Designing a small binder for Sll1912

The site on Sll1912, a Synechocystis protein, poses a mixed chemical problem: exposed nonpolar side chains lie among helical glutamates and beside a strand with backbone groups free to hydrogen-bond. The 88-residue binder meets this surface with its beta strands. All structures here are predicted, and every verdict on binding comes from their computed interface scores, not from measurement.

Target: MKVVLDTNLWLSGWLWQGLPGNLIKLARKKEILTCTSVEILQEVEKVLSYQKLQKRLALLSLTTEEILLAMGEISTIYPIHPLEVPELRDPRDPKDAMVLATAIASQADAIISGDTDLLVLETY

Starting binder, the initial working design: MSVEEIFNIVKDIILEVFGVEVKNYEAERVDDIRDIQFSPSKDFRAKLNVSPEGEVIFSPYYKKGGKSRVYIIEIMLKDLEKLKNYLQ

Folding the sequences together gives this model.
């Protein structure tokens, strides 16, 4: 089963575990294939640079680099061309465009996105 | 370009830029993506993903002196020998 996780699911799984953390564990066991792209990796890197998240990383004794390494090792990385997809040329949210483009490029079976902001707000 | 040819070029660049000797690789095919991995040590791990169109994504992790760095580089396969220019 091939899935695309949005940026927030990756962040929630790495930093707070929970249900998104269970998806990462399945990917490590190769029970699901996580499909990603340079653009999603770069967005994870950007969000992790925020001071609040760097403080969380320090508490976990993790670095941004270790998270990006792990994410890349368990995933297949697909080149994407969002501007070549007509439905994505004028997205309401550019972050949605990179996730959809990754799903199209990888022919993923599902995009897993949800109200992860609710899942992580109570643990900040 | 074969996986072996890609490996021989990339291992020489890794040695030149990072001072790391890579003797082996693991390769698999996921759909039409060639996934080539190098893990010579805990301090250097890298992945190449090569599309059938020749788009290369190279993502090395390098740790030295307690400092770590990740690169995420996109290049065309025909320009692979120029990869060191992106690894400053």
């Amino acid at each position: 089963m091939k899935v695309v996780l949005d940026t927030n699911l990756w962040l929630s799984g790495w930093l707070w575990q929970g249900l998104p953390g269970n998806l990462i564990k399945l990917a490590r066991k190769k029970e699901i294939l996580t499909c990603t792209s340079v653009e999603i990796l770069q967005e994870v890197e950007k969000v992790l640079s925020y001071q609040k998240l760097q403080k969380r990383l320090a508490l976990l004794s993790l670095t941004t680099e270790e998270i990006l390494l792990a994410m890349g090792e368990i995933s297949t990385i697909y080149p994407i061309h969002p501007l070549e997809v007509p439905e994505l040329r004028d997205p309401r949210d550019p972050k949605d465009a990179m996730v959809l483009a990754t799903a199209i490029a990888s022919q993923a079976d599902a995009i897993i996105s949800g109200d992860t902001d609710l899942l992580v707000l109570e643990t900040y | 370009m074969s996986v072996e040819e890609i490996f021989n070029i990339v291992k020489d660049i890794i040695l030149e830029v990072f001072g790391v000797e890579v003797k082996n690789y693991e390769a698999e095919r996921v759909d039409d993506i060639r996934d080539i991995q190098f893990s010579p040590s805990k301090d250097f791990r890298a992945k190449l993903n090569v599309s059938p169109e020749g788009e290369v994504i190279f993502s090395p992790y390098y740790k030295k002196g307690g400092k770590s760095r990740v690169y995420i580089i996109e290049i065309m396969l025909k320009d692979l020998e120029k990869l060191k220019n992106y690894l400053q």

The first mutant is K47S/I57V. Binder K47 hydrogen-bonds to the backbone of target G72 and S75, while I57 rests on target V38, I77 and P79. By the score it is far inferior, with no reliable placement. Both replacements are shorter and may fail to reach their partners.

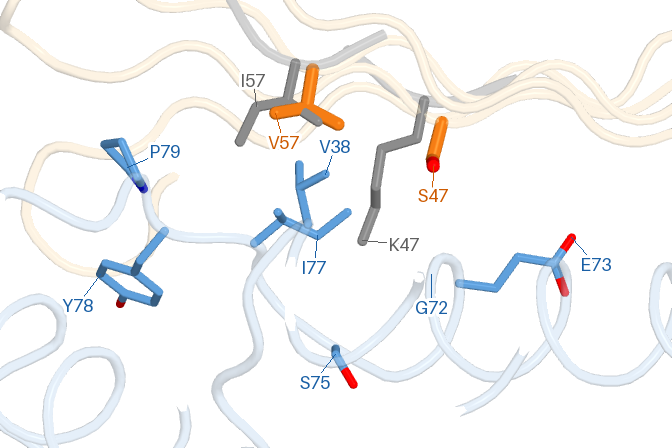
K47S/I57V near target G72, S75, V38, I77 and P79, with old side chains gray, new ones orange and target residues blue. Here and below, any dashes link polar atoms that lie close in one sampled model; the text counts only contacts that most of the models share.

D35A/K47E/I57F changes the same pair plus D35, which grazes target S75 and T76. This mutant scores far below the working design and cannot be placed with confidence. Glutamate cannot donate hydrogen bonds to backbone carbonyls as lysine can, and phenylalanine may be too bulky.

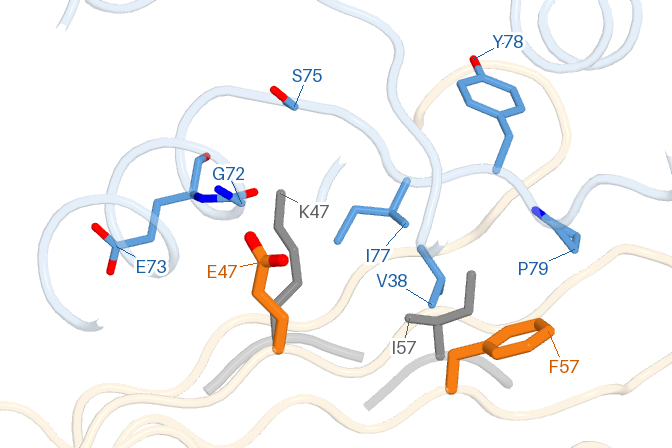
K47E and I57F, overlaid on the earlier pose, near target G72, S75, V38 and I77.

D35E/E55D/I72V lengthens that peripheral aspartate and shortens E55, which touches target P79 and hydrogen-bonds to target H81, and I72, which meets target V38. The result is greatly inferior, its pose uncertain. Even conservative shortening may pull these contacts out of range.

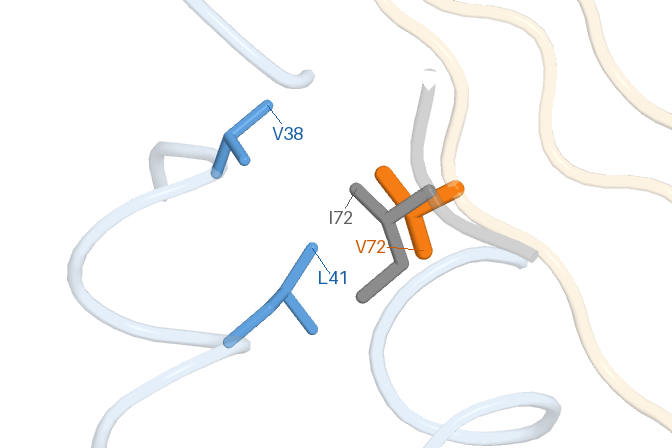
I72V beside target V38 and L41.

In Y61F/V70G, the original tyrosine lies against target E65 and L69, and the valine against target E65 and L68. The score is much inferior. The binder moves: F61 has no lasting partner, and G70 makes a backbone hydrogen bond with target D115. Glycine removes packing and loosens strands, which could explain the shift.

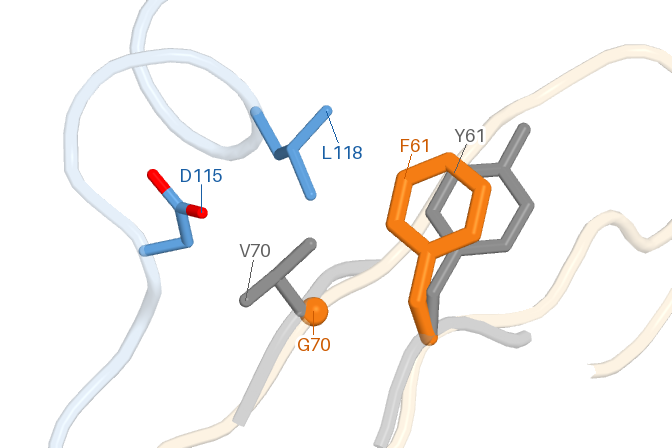
Y61F/V70G with target D115 and L118, the old binder overlaid on the new pose.

S59P/Y61F/I72L alters S59, which brushes target I77, along with Y61 on the target helix and I72 on target V38. It proves far inferior, and no dependable complex emerges. Proline lacks a backbone NH and may disrupt the sheet, though it is not tested alone.

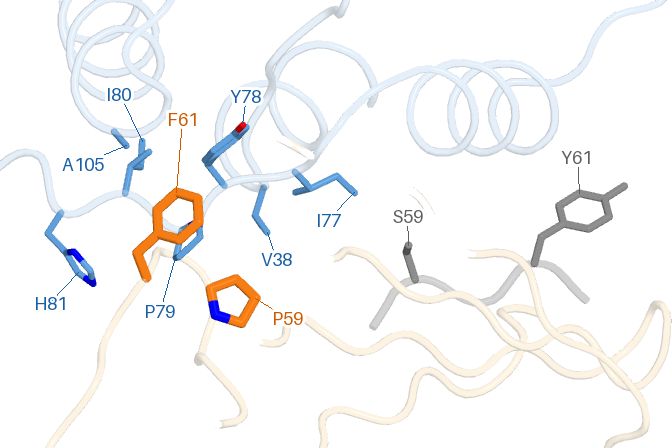
S59P and Y61F, overlaid on the earlier pose, with target V38, I77 and P79.

Next comes D31L/R45Q/R69Y. Binder D31 forms a salt bridge with target K2 and a hydrogen bond with target Y78; R45 lies on target L69 and pairs with target E73; R69 skims target E65. The mutant is inferior by a wide margin, with an unresolved pose, plausibly because neutral side chains cannot keep the salt bridges.

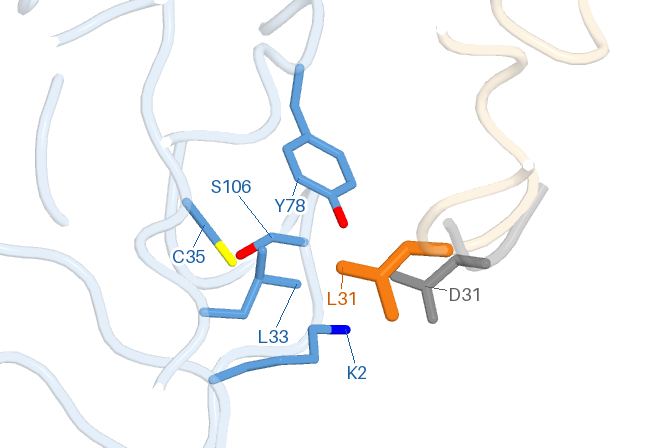
D31L, overlaid on the earlier pose, near target K2 and Y78.

D31E/N49D lengthens the partner of target K2 and puts a charge on N49, which sits against target I77. By the score this is far inferior, and the placement is unreliable. A carboxylate beside that nonpolar side chain may be costly to bury.

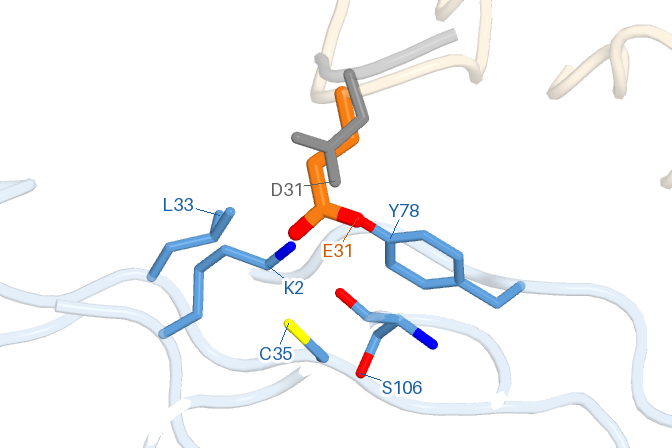
D31E, overlaid on the earlier pose, near target K2 and Y78.

R45M/K47S/E55L replaces the residues that bond to target E73, the target backbone at G72 and S75, and target H81, respectively. It falls far short of the working design, with no trustworthy pose. Stripping polar anchors from across the interface is the likely cause.

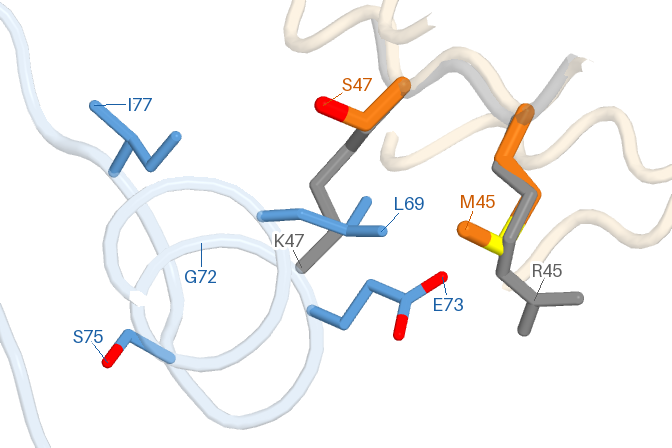
R45M and K47S, overlaid on the earlier pose, near target L69, G72, E73 and S75.

S39R/S68A changes a loop serine with no persistent target contact and a strand serine against target E65. The mutant is superior by the score and becomes the working design. R39 forms a salt bridge with target E73, while A68 keeps the contact with target E65. The added charge pair is an appealing explanation, but alanine may contribute too.

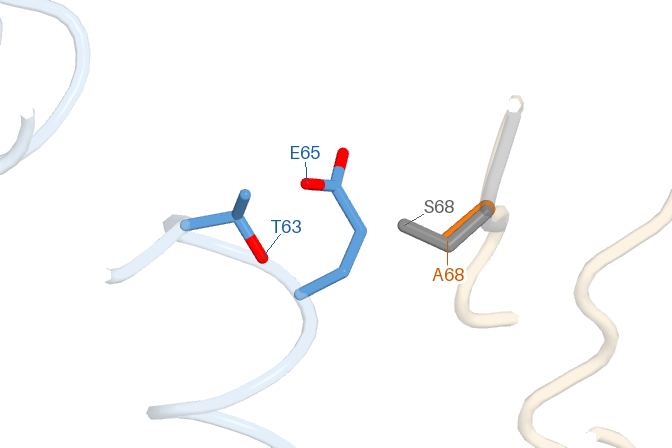
S68A beside target T63 and E65.

V30E/I57V changes V30, which leans on target T76, and trims I57 over target V38, I77 and P79. The score is far inferior and the pose doubtful. Both changes plausibly weaken nonpolar packing against the target's strand.

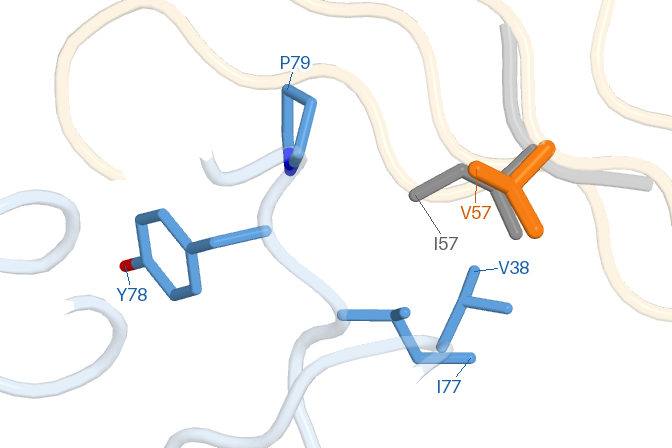
I57V, overlaid on the earlier pose, near target V38, I77, Y78 and P79.

D31L/E74V removes the partner of target K2 and Y78, along with E74, which touches target V38 but lies near the like charge of target E39. This mutant is much inferior, without a credible pose. Any relief from repulsion may be outweighed by losing the bonds of D31.

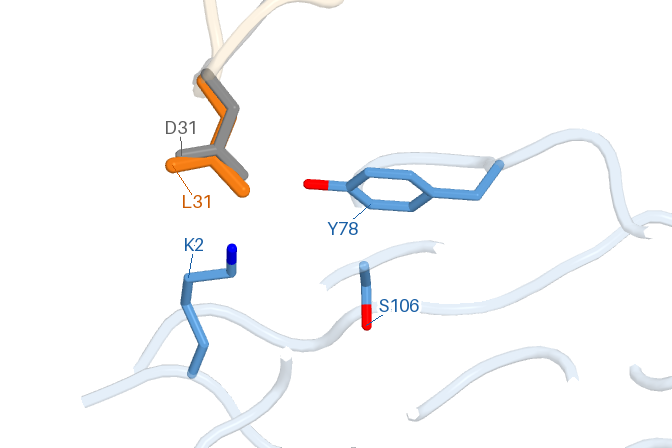
D31L, overlaid on the earlier pose, with target K2, Y78 and S106.

R39N/E74M neutralizes that same glutamate and replaces the arginine paired with target E73. It ranks as far inferior, and its placement is uncertain. The lost salt bridge may matter, but the starting design docks without it, so E74 may be more useful than its contacts suggest.

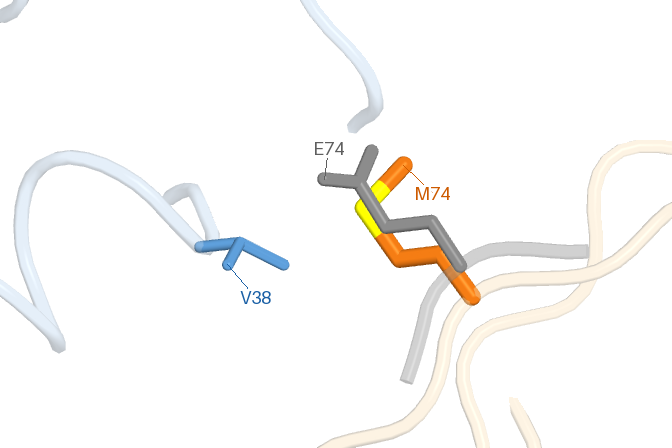
E74M beside target V38.

In V50I/S51T/S59L, binder V50 has no regular target contact, S51 rests on target P79, and S59 just reaches target I77. By the score this mutant is superior, and it is carried forward. I50 still makes no stable contact, T51 stays on target P79, and L59 lightly touches target L41, L68, L69, G72 and I77. Elsewhere, N49 gains a hydrogen bond to the backbone of target I77, I57 reaches target Y78, and Y61 reaches target E66. Leucine may fill a nonpolar hollow while the other changes steady the strand, but their shares cannot be separated.

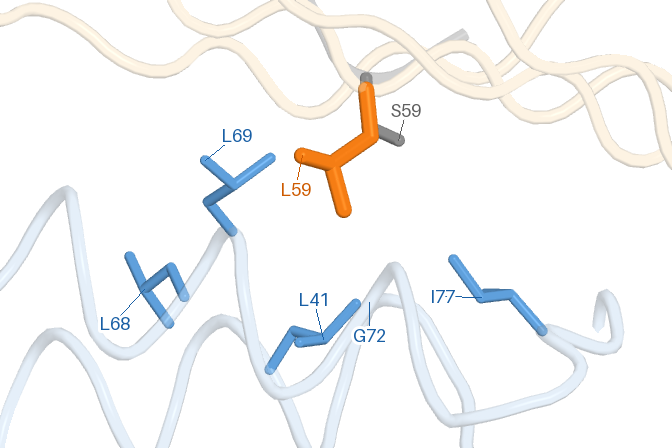
S59L among target L41, L68, L69, G72 and I77.

V3N/G65D/I73V changes helix, loop and strand residues that have no consistent contact with the target. The score is essentially unchanged, and the working design stays. The replacements also remain off the interface, which probably explains the tolerance.

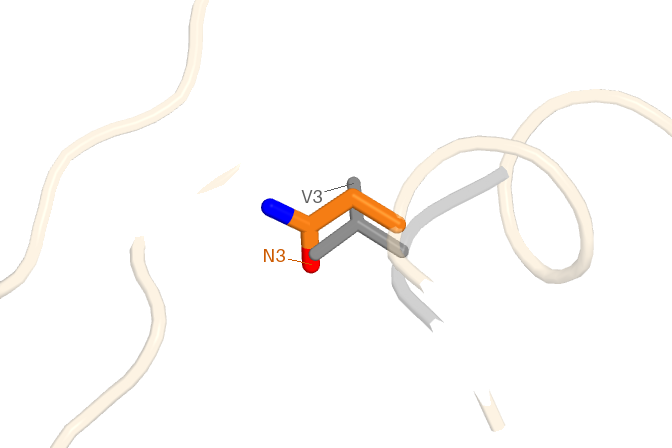
V3N, with no target residue close enough to be drawn.

E55N/L59Y/A68E alters the partner of target P79 and H81, the leucine in the hollow, and the alanine against target E65. The outcome is far inferior by the score, with no convincing placement. Tyrosine may overfill the hollow, and the new glutamate would face a like charge.

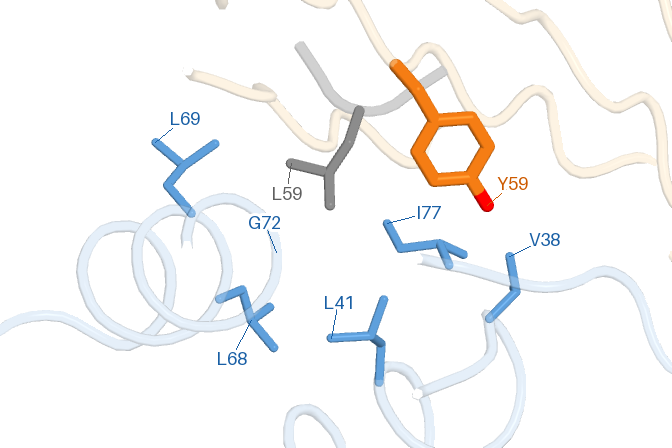
L59Y among target V38, L41, L68, L69, G72 and I77.

In I33M/R45M/R69P, binder I33 lies on target T76 and Y78, R45 engages target L69 and E73, and R69 grazes target E65. The mutant scores as greatly inferior. M33 keeps only target Y78, M45 touches both former partners without a salt bridge, and P69 loses contact. K47 gains packing against target G72, but Y61, A68 and V70 lose target E66, E65 and L68, respectively. Proline may distort its strand, compounding the lost charge pair.

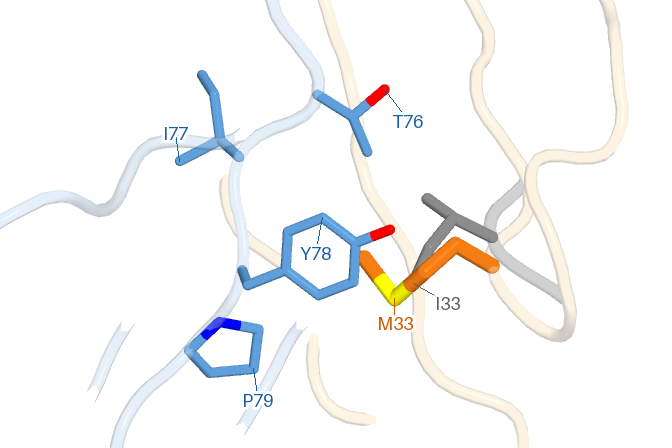
I33M beside target T76, I77, Y78 and P79.

L59A/Y61M shrinks the leucine in the hollow and replaces the ring lying across target E65, E66 and L69. It is inferior by a large margin, and the pose is undetermined. Since a small serine at binder position 59 allowed docking earlier, the missing tyrosine is a reasonable suspect.

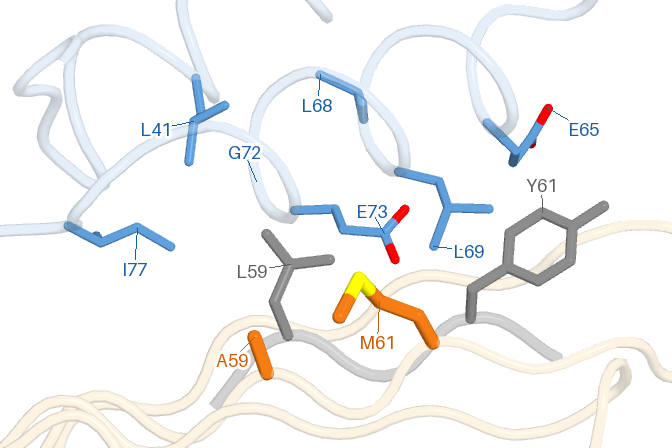
L59A/Y61M near target L41, E65, L68, L69 and I77.

R39F/N49V replaces the loop's salt bridge to target E73 and the asparagine that lies against target I77 and bonds to its backbone. By the score it is plainly inferior. F39 and V49 only brush those partners, while I33 loses target T76 and I57 loses target Y78. Nonpolar side chains cannot reproduce those polar bonds, which probably loosens the fit.

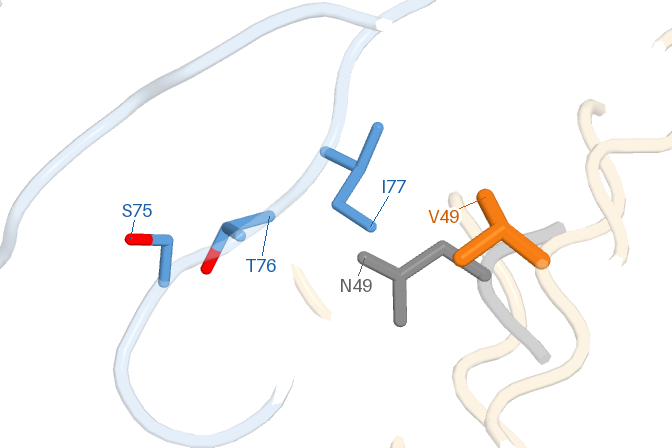
N49V beside target S75, T76 and I77.

In V30S/D31E/K47Q, binder V30 now touches target L33 and T76, D31 pairs with target K2, and K47 bonds to the backbone of target G72, E73 and S75. The score is far inferior. S30 hydrogen-bonds to target T76, E31 touches target K2 and keeps the salt bridge, and Q47 lies against target G72 and retains the backbone bonds except that to target S75. N49 loses its bond to target I77. The loss of valine's packing and lysine's charge may matter, although the surviving contacts make so large a drop hard to explain.

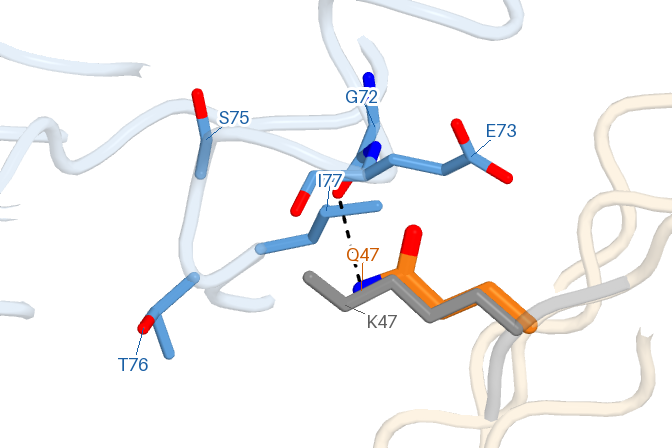
K47Q near target G72, E73, S75, T76 and I77.

The best design overall carries S39R/V50I/S51T/S59L/S68A. It is far superior to the start by the score, and its predicted interface is confident.

Final binder: MSVEEIFNIVKDIILEVFGVEVKNYEAERVDDIRDIQFRPSKDFRAKLNITPEGEVIFLPYYKKGGKARVYIIEIMLKDLEKLKNYLQ

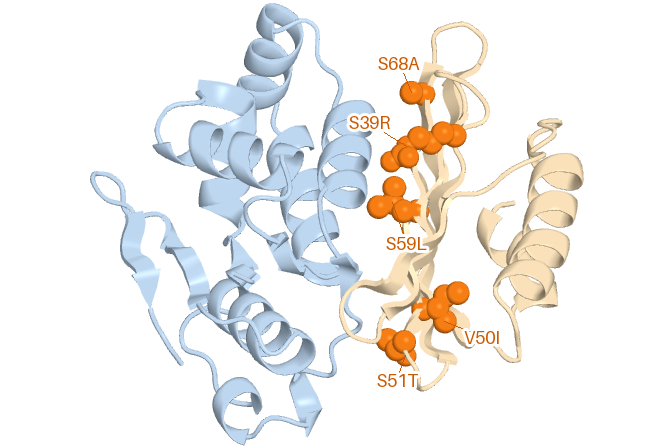
The final complex, with the target pale blue, the binder pale orange and side chains that differ from the start as orange spheres.

The predictions favor a nonpolar center held by specific polar bonds, though changes made in groups leave each position's role an inference. Binder I57, L59, V70 and I72 suit the patch around target V38, L41, L68 and I77. V30 and I33 cover target T76, Y61 lies along the target helix, and compact A68 and T51 fit against target E65 and P79.

Around that center, the favored designs offer target E73 arginines at binder positions 39 and 45, and target K2 an aspartate at 31. They give the target backbone hydrogen-bond donors at K47 and N49, and target H81 a glutamate at 55. The predictions argue against shortening or neutralizing these anchors, putting proline or glycine in the contact strands, crowding the center with aromatic rings, or adding acid beside target E65. Even the apparent charge conflict at binder E74 offers no easy gain, since both mutants that remove it score far lower.